Antibody Fv design against a Nonlabens Lacal_2735 family protein

The target was a Lacal_2735 family protein from Nonlabens, possibly a single domain of it. Its binding site was almost entirely helical, mixing exposed hydrophobic and aromatic side chains with many charged ones.

Target sequence: MDSGKEIERVKKQIEIKEKHYTQLISKAFKVAPKDRKWSERLCSIAKELKNEIQQLRIKMEQYQEV

Starting Fv: VH: EVKLQESGGGLVQPGGSMKLSCVASGFTSSNYAMSWVRQSPEKGLEWVAEIFNKAQNYATHYAESVKGKFIISRDDSKSRLYLQMNSLRAEDTGIYYCVLTDYTPLYSVYWGQGTSVTVSS VL: DIQLTQSPAFMAASPGEKVTITCSVSSSDVGNDLHWYQQKSETSPKPWIYGTSNLASGVPVRFSGSGSGTSYSLTISSMEAEDAATYYCQQTMYLDPTFGGGTKLEIK

This is the structural model for those sequences.
């Protein structure tokens, strides 16, 4: 069982998703003056991504508690 | 691997109705928005409709040219996307593509081969 | 709606020539949400360049994308016969994604 390799894989997934989260939030702010409903949708998608990141962080903590 | 296969196209008279179907395999449907894009010689590529995933409450959005005429839906248990097309006109003629759209970056990652729709008297 | 104007609508290039296709955006900055698709004879469009400058899987390195604000381009550093196709730009910054009218590129 190689927990170190799995931890590294999950950490990389978190890094990628956090970059995407920042991009979504930045886009939502830029769009808001022209399309408030679309901006709100982008924020909702970002919230979904944030929940995914939280689940991955919980999973990473479980491997570290070996 | 993701594979998309459209069906249900064909010839229909103006004012008629038609339902397109798309079967998707090789993906988890909760990861994607699903869309229909059409192509004609006169207008090129046109986005038609989009339906978001379960986490986004299956929210829908339509191009203004089809609003009130077309209804997009999806059945994640069968990995299917549908487009109910009503009150068809000649300008609705084209090849209709089933498309999976990633959220980040938001672009059309997977395209089907298309199904031909002809609206003619 | 955001209108995308591609230029030229048609061009031909000899093997080895540098090719540049442009996509102009009508009113608003679309940031990095500008994408390119390649379409060959009666097949579906293929993702080609996404996020302005990232090559899709399997796209030769002779292709590149650039631009910002309202002006974007697709460049082929050295034209090859297999590059003959129609290229479409797309913006996905706003809810109503729109496509350019296409650029038909032929080999001389």
């Amino acid at each position: 069982m190689d927990s170190g390799k799995e931890i590294e894989r999950v950490k990389k997934q978190i890094e990628i998703k956090e970059k995407h989260y920042t991009q979504l939030i930045s886009k939502a702010f830029k769009v808001a003056p022209k399309d408030r409903k679309w901006s709100e949708r982008l924020c909702s998608i970002a919230k979904e991504l944030k929940n995914e990141i939280q689940q991955l962080r919980i999973k990473m903590e479980q491997y570290q508690e070996v | 691997e993701v594979k998309l296969q459209e069906s249900g196209g064909g010839l229909v008279q103006p004012g008629g109705s038609m339902k397109l179907s798309c079967v998707a395999s090789g993906f988890t449907s909760s990861n994607y928005a699903m869309s229909w894009v059409r192509q004609s010689p006169e207008k090129g590529l046109e986005w038609v409709a989009e339906i978001f995933n379960k986490a986004q409450n299956y929210a829908t959005h339509y191009a203004e040219s089809v609003k009130g005429k077309f209804i997009i839906s999806r059945d994640d248990s069968k990995s299917r996307l549908y487009l109910q097309m009503n009150s068809l006109r000649a300008e609705d003629t084209g090849i209709y593509y089933c498309v999976l759209t990633d959220y980040t970056p938001l672009y059309s990652v997977y395209w089907g081969q298309g199904t031909s729709v002809t609206v003619s008297s | 709606d955001i209108q995308l104007t591609q230029s030229p609508a048609f061009m031909a290039a000899s093997p080895g020539e540098k090719v540049t296709i442009t996509c102009s955006v009508s009113s608003s900055d679309v940031g990095n949400d500008l994408h390119w698709y390649q379409q060959k004879s009666e097949t579906s469009p293929k993702p080609w360049i996404y996020g302005t400058s990232n090559l899709a899987s399997g796209v030769p390195v002779r292709f590149s994308g650039s631009g910002s604000g309202t002006s974007y381009s697709l460049t082929i550093s050295s034209m090859e016969a297999e590059d003959a196709a129609t290229y479409y730009c797309q913006q996905t910054m706003y809810l109503d994604p729109t496509f350019g009218g296409g650029t038909k590129l032929e080999i001389k």

All structures and binding changes here were computed for each variant, and none was measured. Residues are numbered sequentially along each chain, without an antibody numbering scheme. H: and L: mark the heavy and light chains, and unprefixed residues belong to the target. Each candidate was compared with its parent, the best design up to that point.

In the starting model, CDR-H2 lay against Trp38, Arg41, Ser44, Ile45 and Glu48, while CDR-H3 touched His20, Trp38 and Ile45. The light chain covered Lys27, Lys30, Val31, Lys34 and another part of Trp38.

The first candidate had proline in place of H:Ala59 and valine in place of L:Gly31. Predicted binding was greatly reduced, and the complex could no longer be modelled with confidence. H:Ala59, in CDR-H2, had only grazed Arg41, and L:Gly31, in CDR-L1, had no consistent contact, so lost contacts explained little. Adding proline and removing glycine both restrict the backbone, and either might have distorted a loop. The starting design remained the parent.

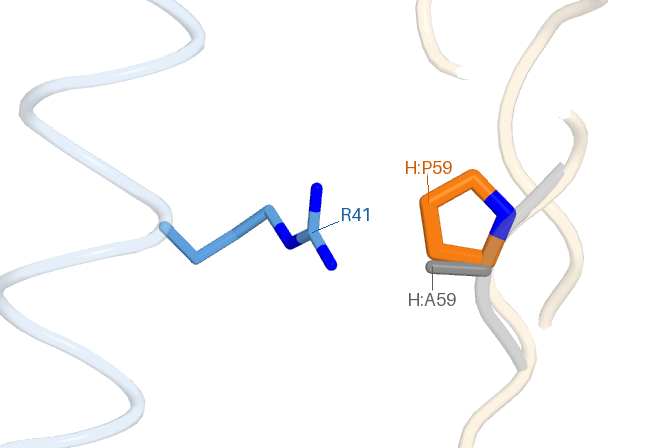
Proline in place of H:Ala59 near Arg41, with the variant overlaid on the earlier pose; in close-ups the old side chain is gray, the new one orange and target residues blue. Throughout, dashed lines are the polar contacts of just the one model drawn; the text goes by what most predictions agree on, which may be fewer bonds.

Glutamate in place of H:Thr104, in CDR-H3, was strongly disfavored by the calculation. The threonine had rested against His20, whereas the glutamate lay against Leu49 with its negative charge close to Glu52. Repulsion between the carboxylates, with no salt bridge from the new residue to offset it, was a plausible cause. The mutation was dropped.

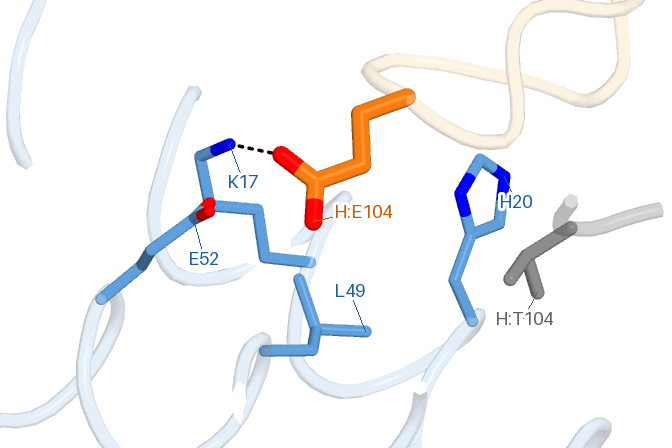
Glutamate in place of H:Thr104, with Lys17, His20, Leu49 and Glu52, and the old binder overlaid on the new pose.

With arginine in place of L:Leu95, in CDR-L3, the modelled interaction got stronger. The leucine had packed against Trp38. Arginine kept that contact and added a salt bridge to Asp35, in a loop of the target. Its long chain and flat charged tip probably suited a spot where an aromatic ring sat beside an acid. This candidate became the parent.

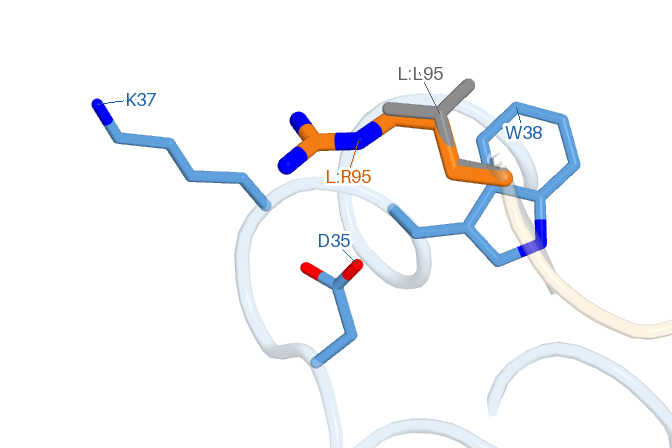
Arginine in place of L:Leu95, with Asp35, Lys37 and Trp38.

Glutamate in place of H:Pro105, in CDR-H3, improved predicted binding. The proline had made no lasting contact, but the glutamate formed a salt bridge with Lys17 and a backbone hydrogen bond to His20, although it also lay near Glu52. Its neighbors changed too: H:Tyr103 gained a backbone hydrogen bond to His20 and packing on Trp38, and H:Thr104 settled against Glu48, while H:Phe52 lost touch with Ile45. The benefit may have come from a resettled loop as much as from the new charge. The mutation was carried forward.

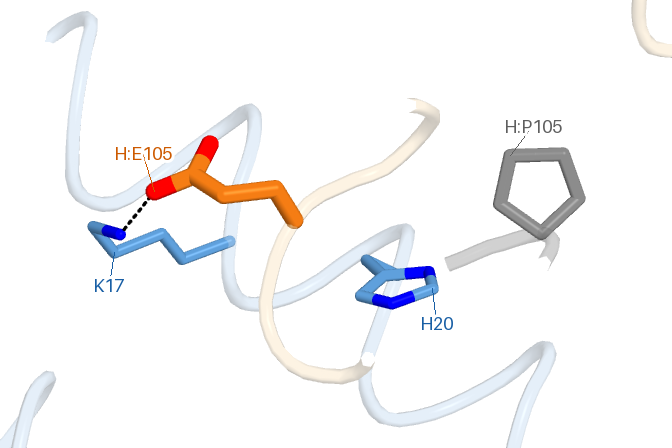
Glutamate in place of H:Pro105, with Lys17 and His20, and the old binder overlaid on the new pose.

Serine in place of H:Thr104, together with phenylalanine in place of L:Ser28, weakened the modelled interaction. In this parent, the threonine packed on Glu48 and Leu49 and hydrogen bonded to Glu52. Serine, lacking the methyl group, had only a backbone hydrogen bond to His20, and H:Glu105 was no longer near Glu52. In CDR-L1, phenylalanine exchanged a hydrogen bond to Lys34 for packing against it. Either mutation could have been responsible, and neither was kept.

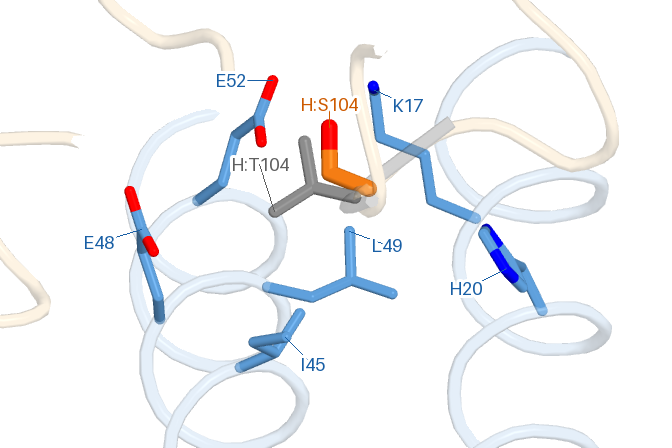
Serine in place of H:Thr104, with Lys17, His20, Ile45, Glu48, Leu49 and Glu52.

Another candidate combined asparagine in place of L:Tyr94 with serine in place of L:Arg95. It was expected to hurt binding severely. The tyrosine had covered Val31 and Lys34, while asparagine only brushed Trp38. Serine still touched Trp38 but gave up the salt bridge to Asp35. In the heavy chain, H:Phe52 regained Ile45, but H:Tyr103 left Trp38 and H:Thr104 lost its contacts with Glu48 and Glu52. Shrinking adjacent CDR-L3 side chains thus appeared to unsettle the wider interface, and the parent was retained.

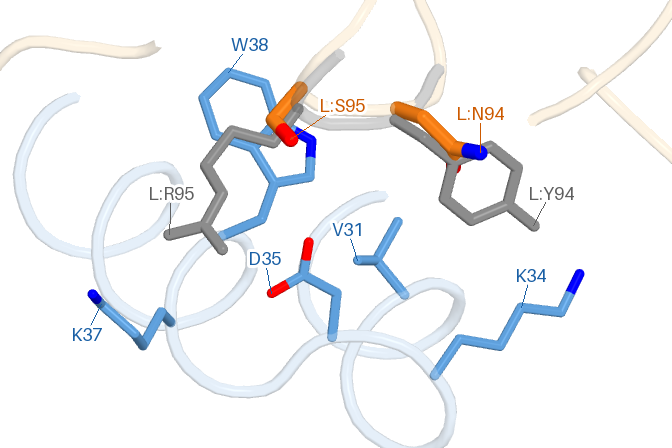
Asparagine in place of L:Tyr94 and serine in place of L:Arg95, with Val31, Lys34, Asp35, Lys37 and Trp38.

Lysine in place of H:Asn31, paired with isoleucine in place of H:Leu106, was favored by the calculation. The asparagine, in CDR-H1, had no regular partner, whereas lysine reached Glu52 and formed a salt bridge, placing a positive charge by the acid that H:Glu105 approached. In CDR-H3, the leucine had by then been only skimming His20 and Gln23, and isoleucine packed against Ile16 and His20. Both changes made chemical sense, but their contributions could not be separated. The pair went into the new parent.

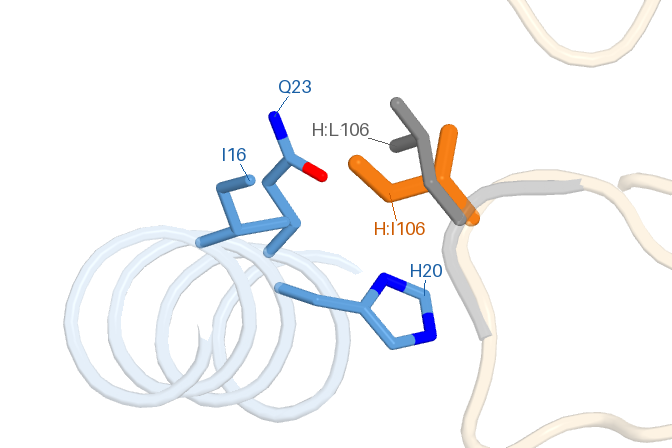
Isoleucine in place of H:Leu106, with Ile16, His20 and Gln23.

Aspartate in place of H:Glu105 and valine in place of H:Ile106 left predicted binding essentially unchanged. Each shortened its side chain by one carbon. Aspartate kept the backbone hydrogen bond to His20 and lost both the salt bridge to Lys17 and the unfavorable approach to Glu52, effects that may have cancelled. Valine held on to His20 but not Ile16. Neither the Lys17 nor the Ile16 contact looked indispensable, and the parent stayed as it was.

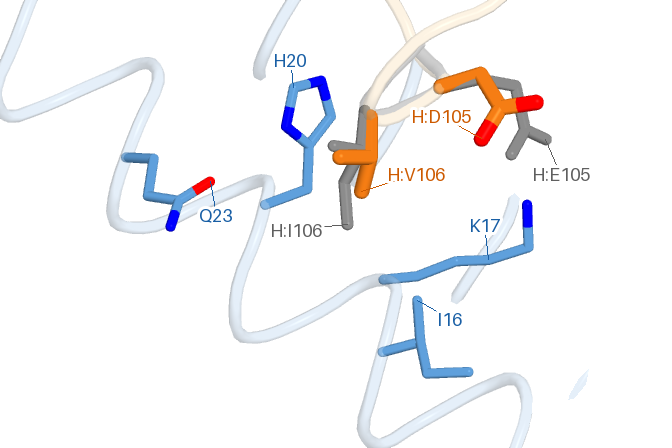
Aspartate in place of H:Glu105 and valine in place of H:Ile106, with Ile16, Lys17, His20 and Gln23.

Serine in place of H:Ala59 was expected neither to help nor to hurt. Its hydroxyl turned a glancing contact with Arg41 into a hydrogen bond. Such a bond can be worth little if both partners must give up water to form it. The mutation was not adopted.

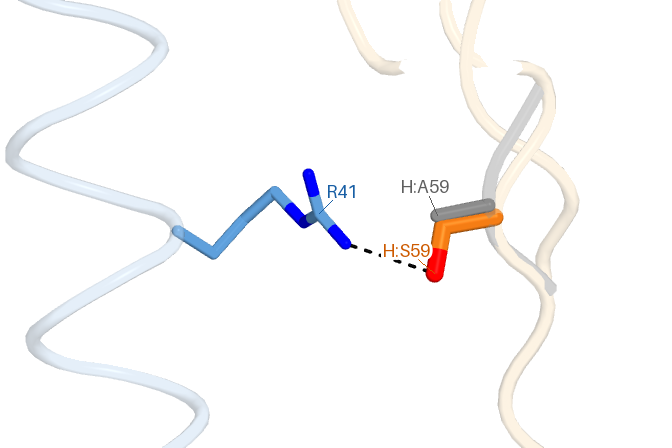
Serine in place of H:Ala59, with Arg41.

With leucine in place of L:Tyr94, the modelled interaction was about as strong as before. The ring's packing on Val31 and Lys34 gave way to faint contact with Val31 and Trp38, suggesting that this packing contributed little. The parent kept its tyrosine.

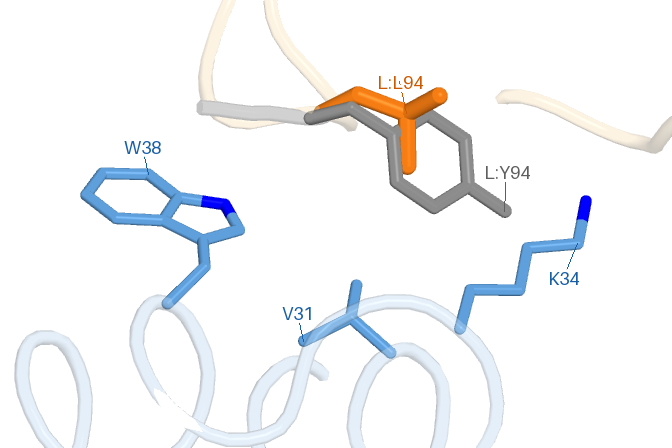
Leucine in place of L:Tyr94, with Val31, Lys34 and Trp38.

Lysine in place of L:Tyr94 also made no real difference to predicted binding and was not kept. It left Val31 and Lys34 and only grazed Trp38, much as asparagine had. That tolerance pointed to the removal of L:Arg95 as the likelier cause of the earlier severe drop, although asparagine was never tried alone.

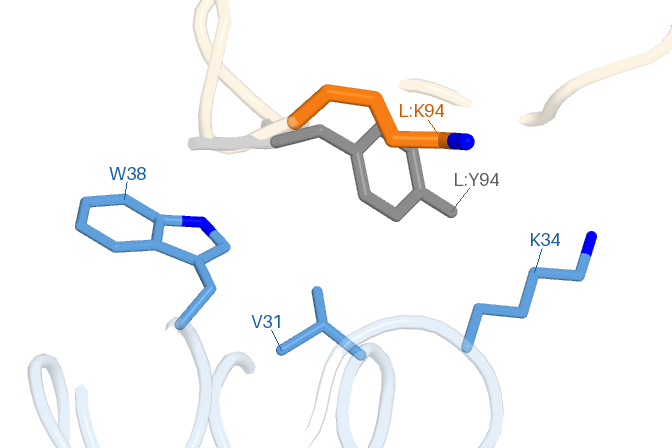
Lysine in place of L:Tyr94, with Val31, Lys34 and Trp38.

The calculation was indifferent to asparagine in place of H:Gln56, in CDR-H2. Glutamine had hydrogen bonded to Arg41, Ser44 and Glu48 and packed against Arg41, Ser44 and Ile45. The shorter amide kept hydrogen bonds to all those partners, but lost the one to the Ser44 backbone and the packing on Ser44 and Ile45. The amide's ability to both donate and accept hydrogen bonds seemed more important than its reach. Glutamine stayed in the parent.

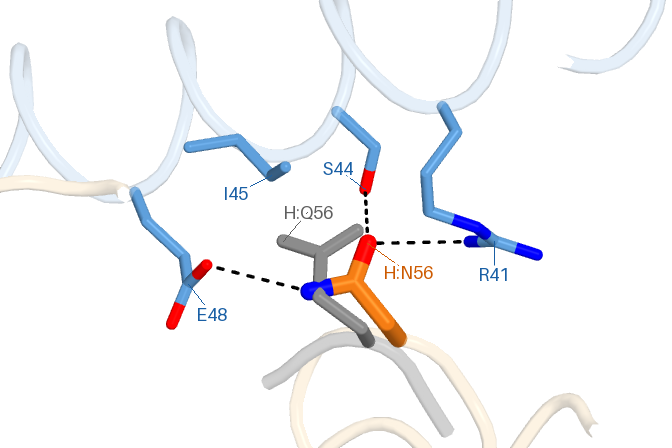
Asparagine in place of H:Gln56, with Arg41, Ser44, Ile45 and Glu48.

Predicted binding was reduced by tryptophan in place of H:Thr104 combined with tyrosine in place of L:Asp33. Tryptophan packed on Glu48, Leu49 and Glu52 and made a backbone hydrogen bond to His20, but lacked the threonine's hydrogen bond to Glu52. In CDR-L1, tyrosine replaced a salt bridge to Lys27 with packing alone. H:Lys31 also lost Glu52 and came near the like-charged Lys17, and H:Tyr103 lost its bond to His20. Added bulk apparently did not repay the polar contacts, though the cost could not be assigned to one mutation. Both were discarded.

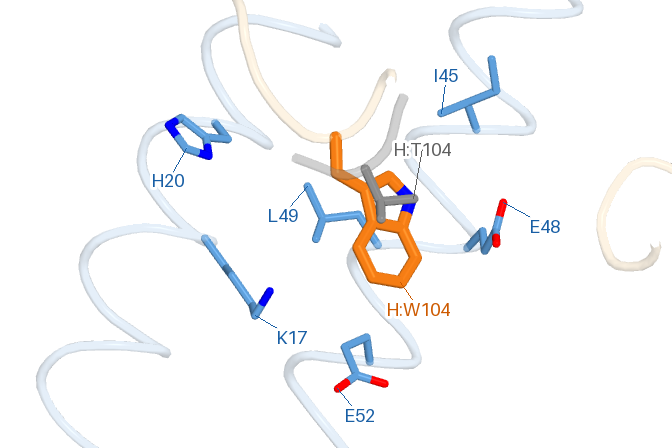
Tryptophan in place of H:Thr104, with Lys17, His20, Ile45, Glu48, Leu49 and Glu52.

Tryptophan in place of H:Phe52, in CDR-H2, made the modelled interaction weaker. Like phenylalanine it packed on Trp38 and Arg41, and it also reached Ile45, but H:Gln56 lost its own contact with Ile45. The larger ring may have crowded its neighbor, though that small exchange did not fully explain the result. Phenylalanine was retained.

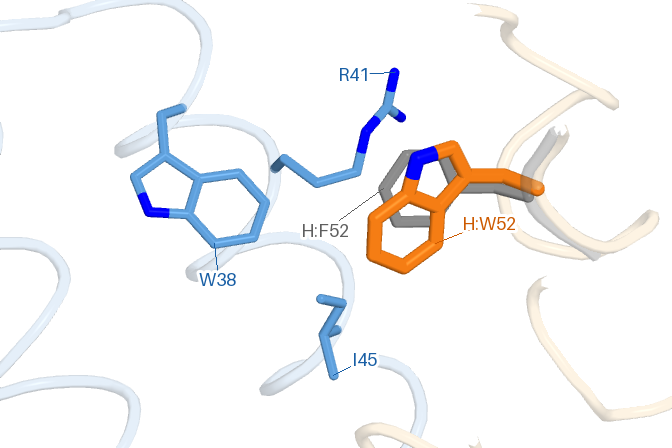
Tryptophan in place of H:Phe52, with Trp38, Arg41 and Ile45.

Glutamine in place of H:Asn53, with tryptophan in place of L:Tyr94, left predicted binding about level. The longer amide in CDR-H2 still hydrogen bonded to Glu48, and the larger ring still covered Val31 and Lys34, although L:Met93 slipped off Val31. Each new residue largely repeated the old one's role, and the parent was not replaced.

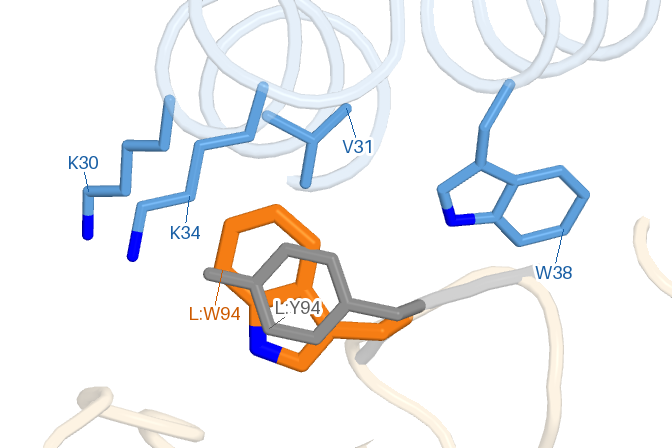
Tryptophan in place of L:Tyr94, with Lys30, Val31, Lys34 and Trp38.

The best design overall carried arginine in place of L:Leu95, glutamate in place of H:Pro105, lysine in place of H:Asn31 and isoleucine in place of H:Leu106. Its predicted binding was far better than that of the starting Fv, and its interface was modelled with confidence.

Final Fv: VH: EVKLQESGGGLVQPGGSMKLSCVASGFTSSKYAMSWVRQSPEKGLEWVAEIFNKAQNYATHYAESVKGKFIISRDDSKSRLYLQMNSLRAEDTGIYYCVLTDYTEIYSVYWGQGTSVTVSS VL: DIQLTQSPAFMAASPGEKVTITCSVSSSDVGNDLHWYQQKSETSPKPWIYGTSNLASGVPVRFSGSGSGTSYSLTISSMEAEDAATYYCQQTMYRDPTFGGGTKLEIK

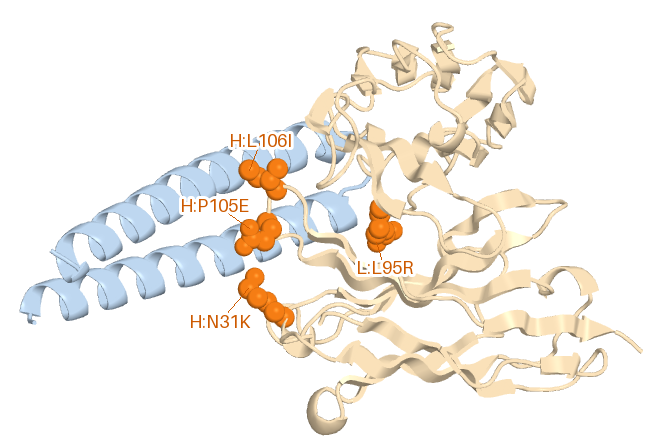
The whole final complex, with the target in pale blue, the binder in pale orange and the side chains that differ from the start as orange spheres.

Overall, the predictions favored packing around Trp38, bordered by well-matched charges. H:Phe52, H:Tyr103, L:Met93 and L:Arg95 surrounded that tryptophan, with phenylalanine preferred to a larger ring at H:52 and arginine at L:95 also pairing with Asp35. Amides at H:53 and H:56 suited the polar patch of Arg41, Ser44 and Glu48. In CDR-H3, the favored arrangement was threonine at H:104 by Leu49 and Glu52, an acidic residue at H:105 and a branched hydrophobic residue at H:106 against His20. Lysine at H:31 facing Glu52, aspartate at L:33 facing Lys27 and serine at L:28 facing Lys34 completed the polar contacts, though none was varied alone. L:94 accepted aromatic, aliphatic and basic side chains.

The calculation disfavored glutamate at H:104 and tryptophan at H:52. It also disfavored paired mutations that removed L:Arg95, that replaced H:Thr104 while trading a polar CDR-L1 contact for an aromatic ring, or that put proline at H:59 with valine at L:31.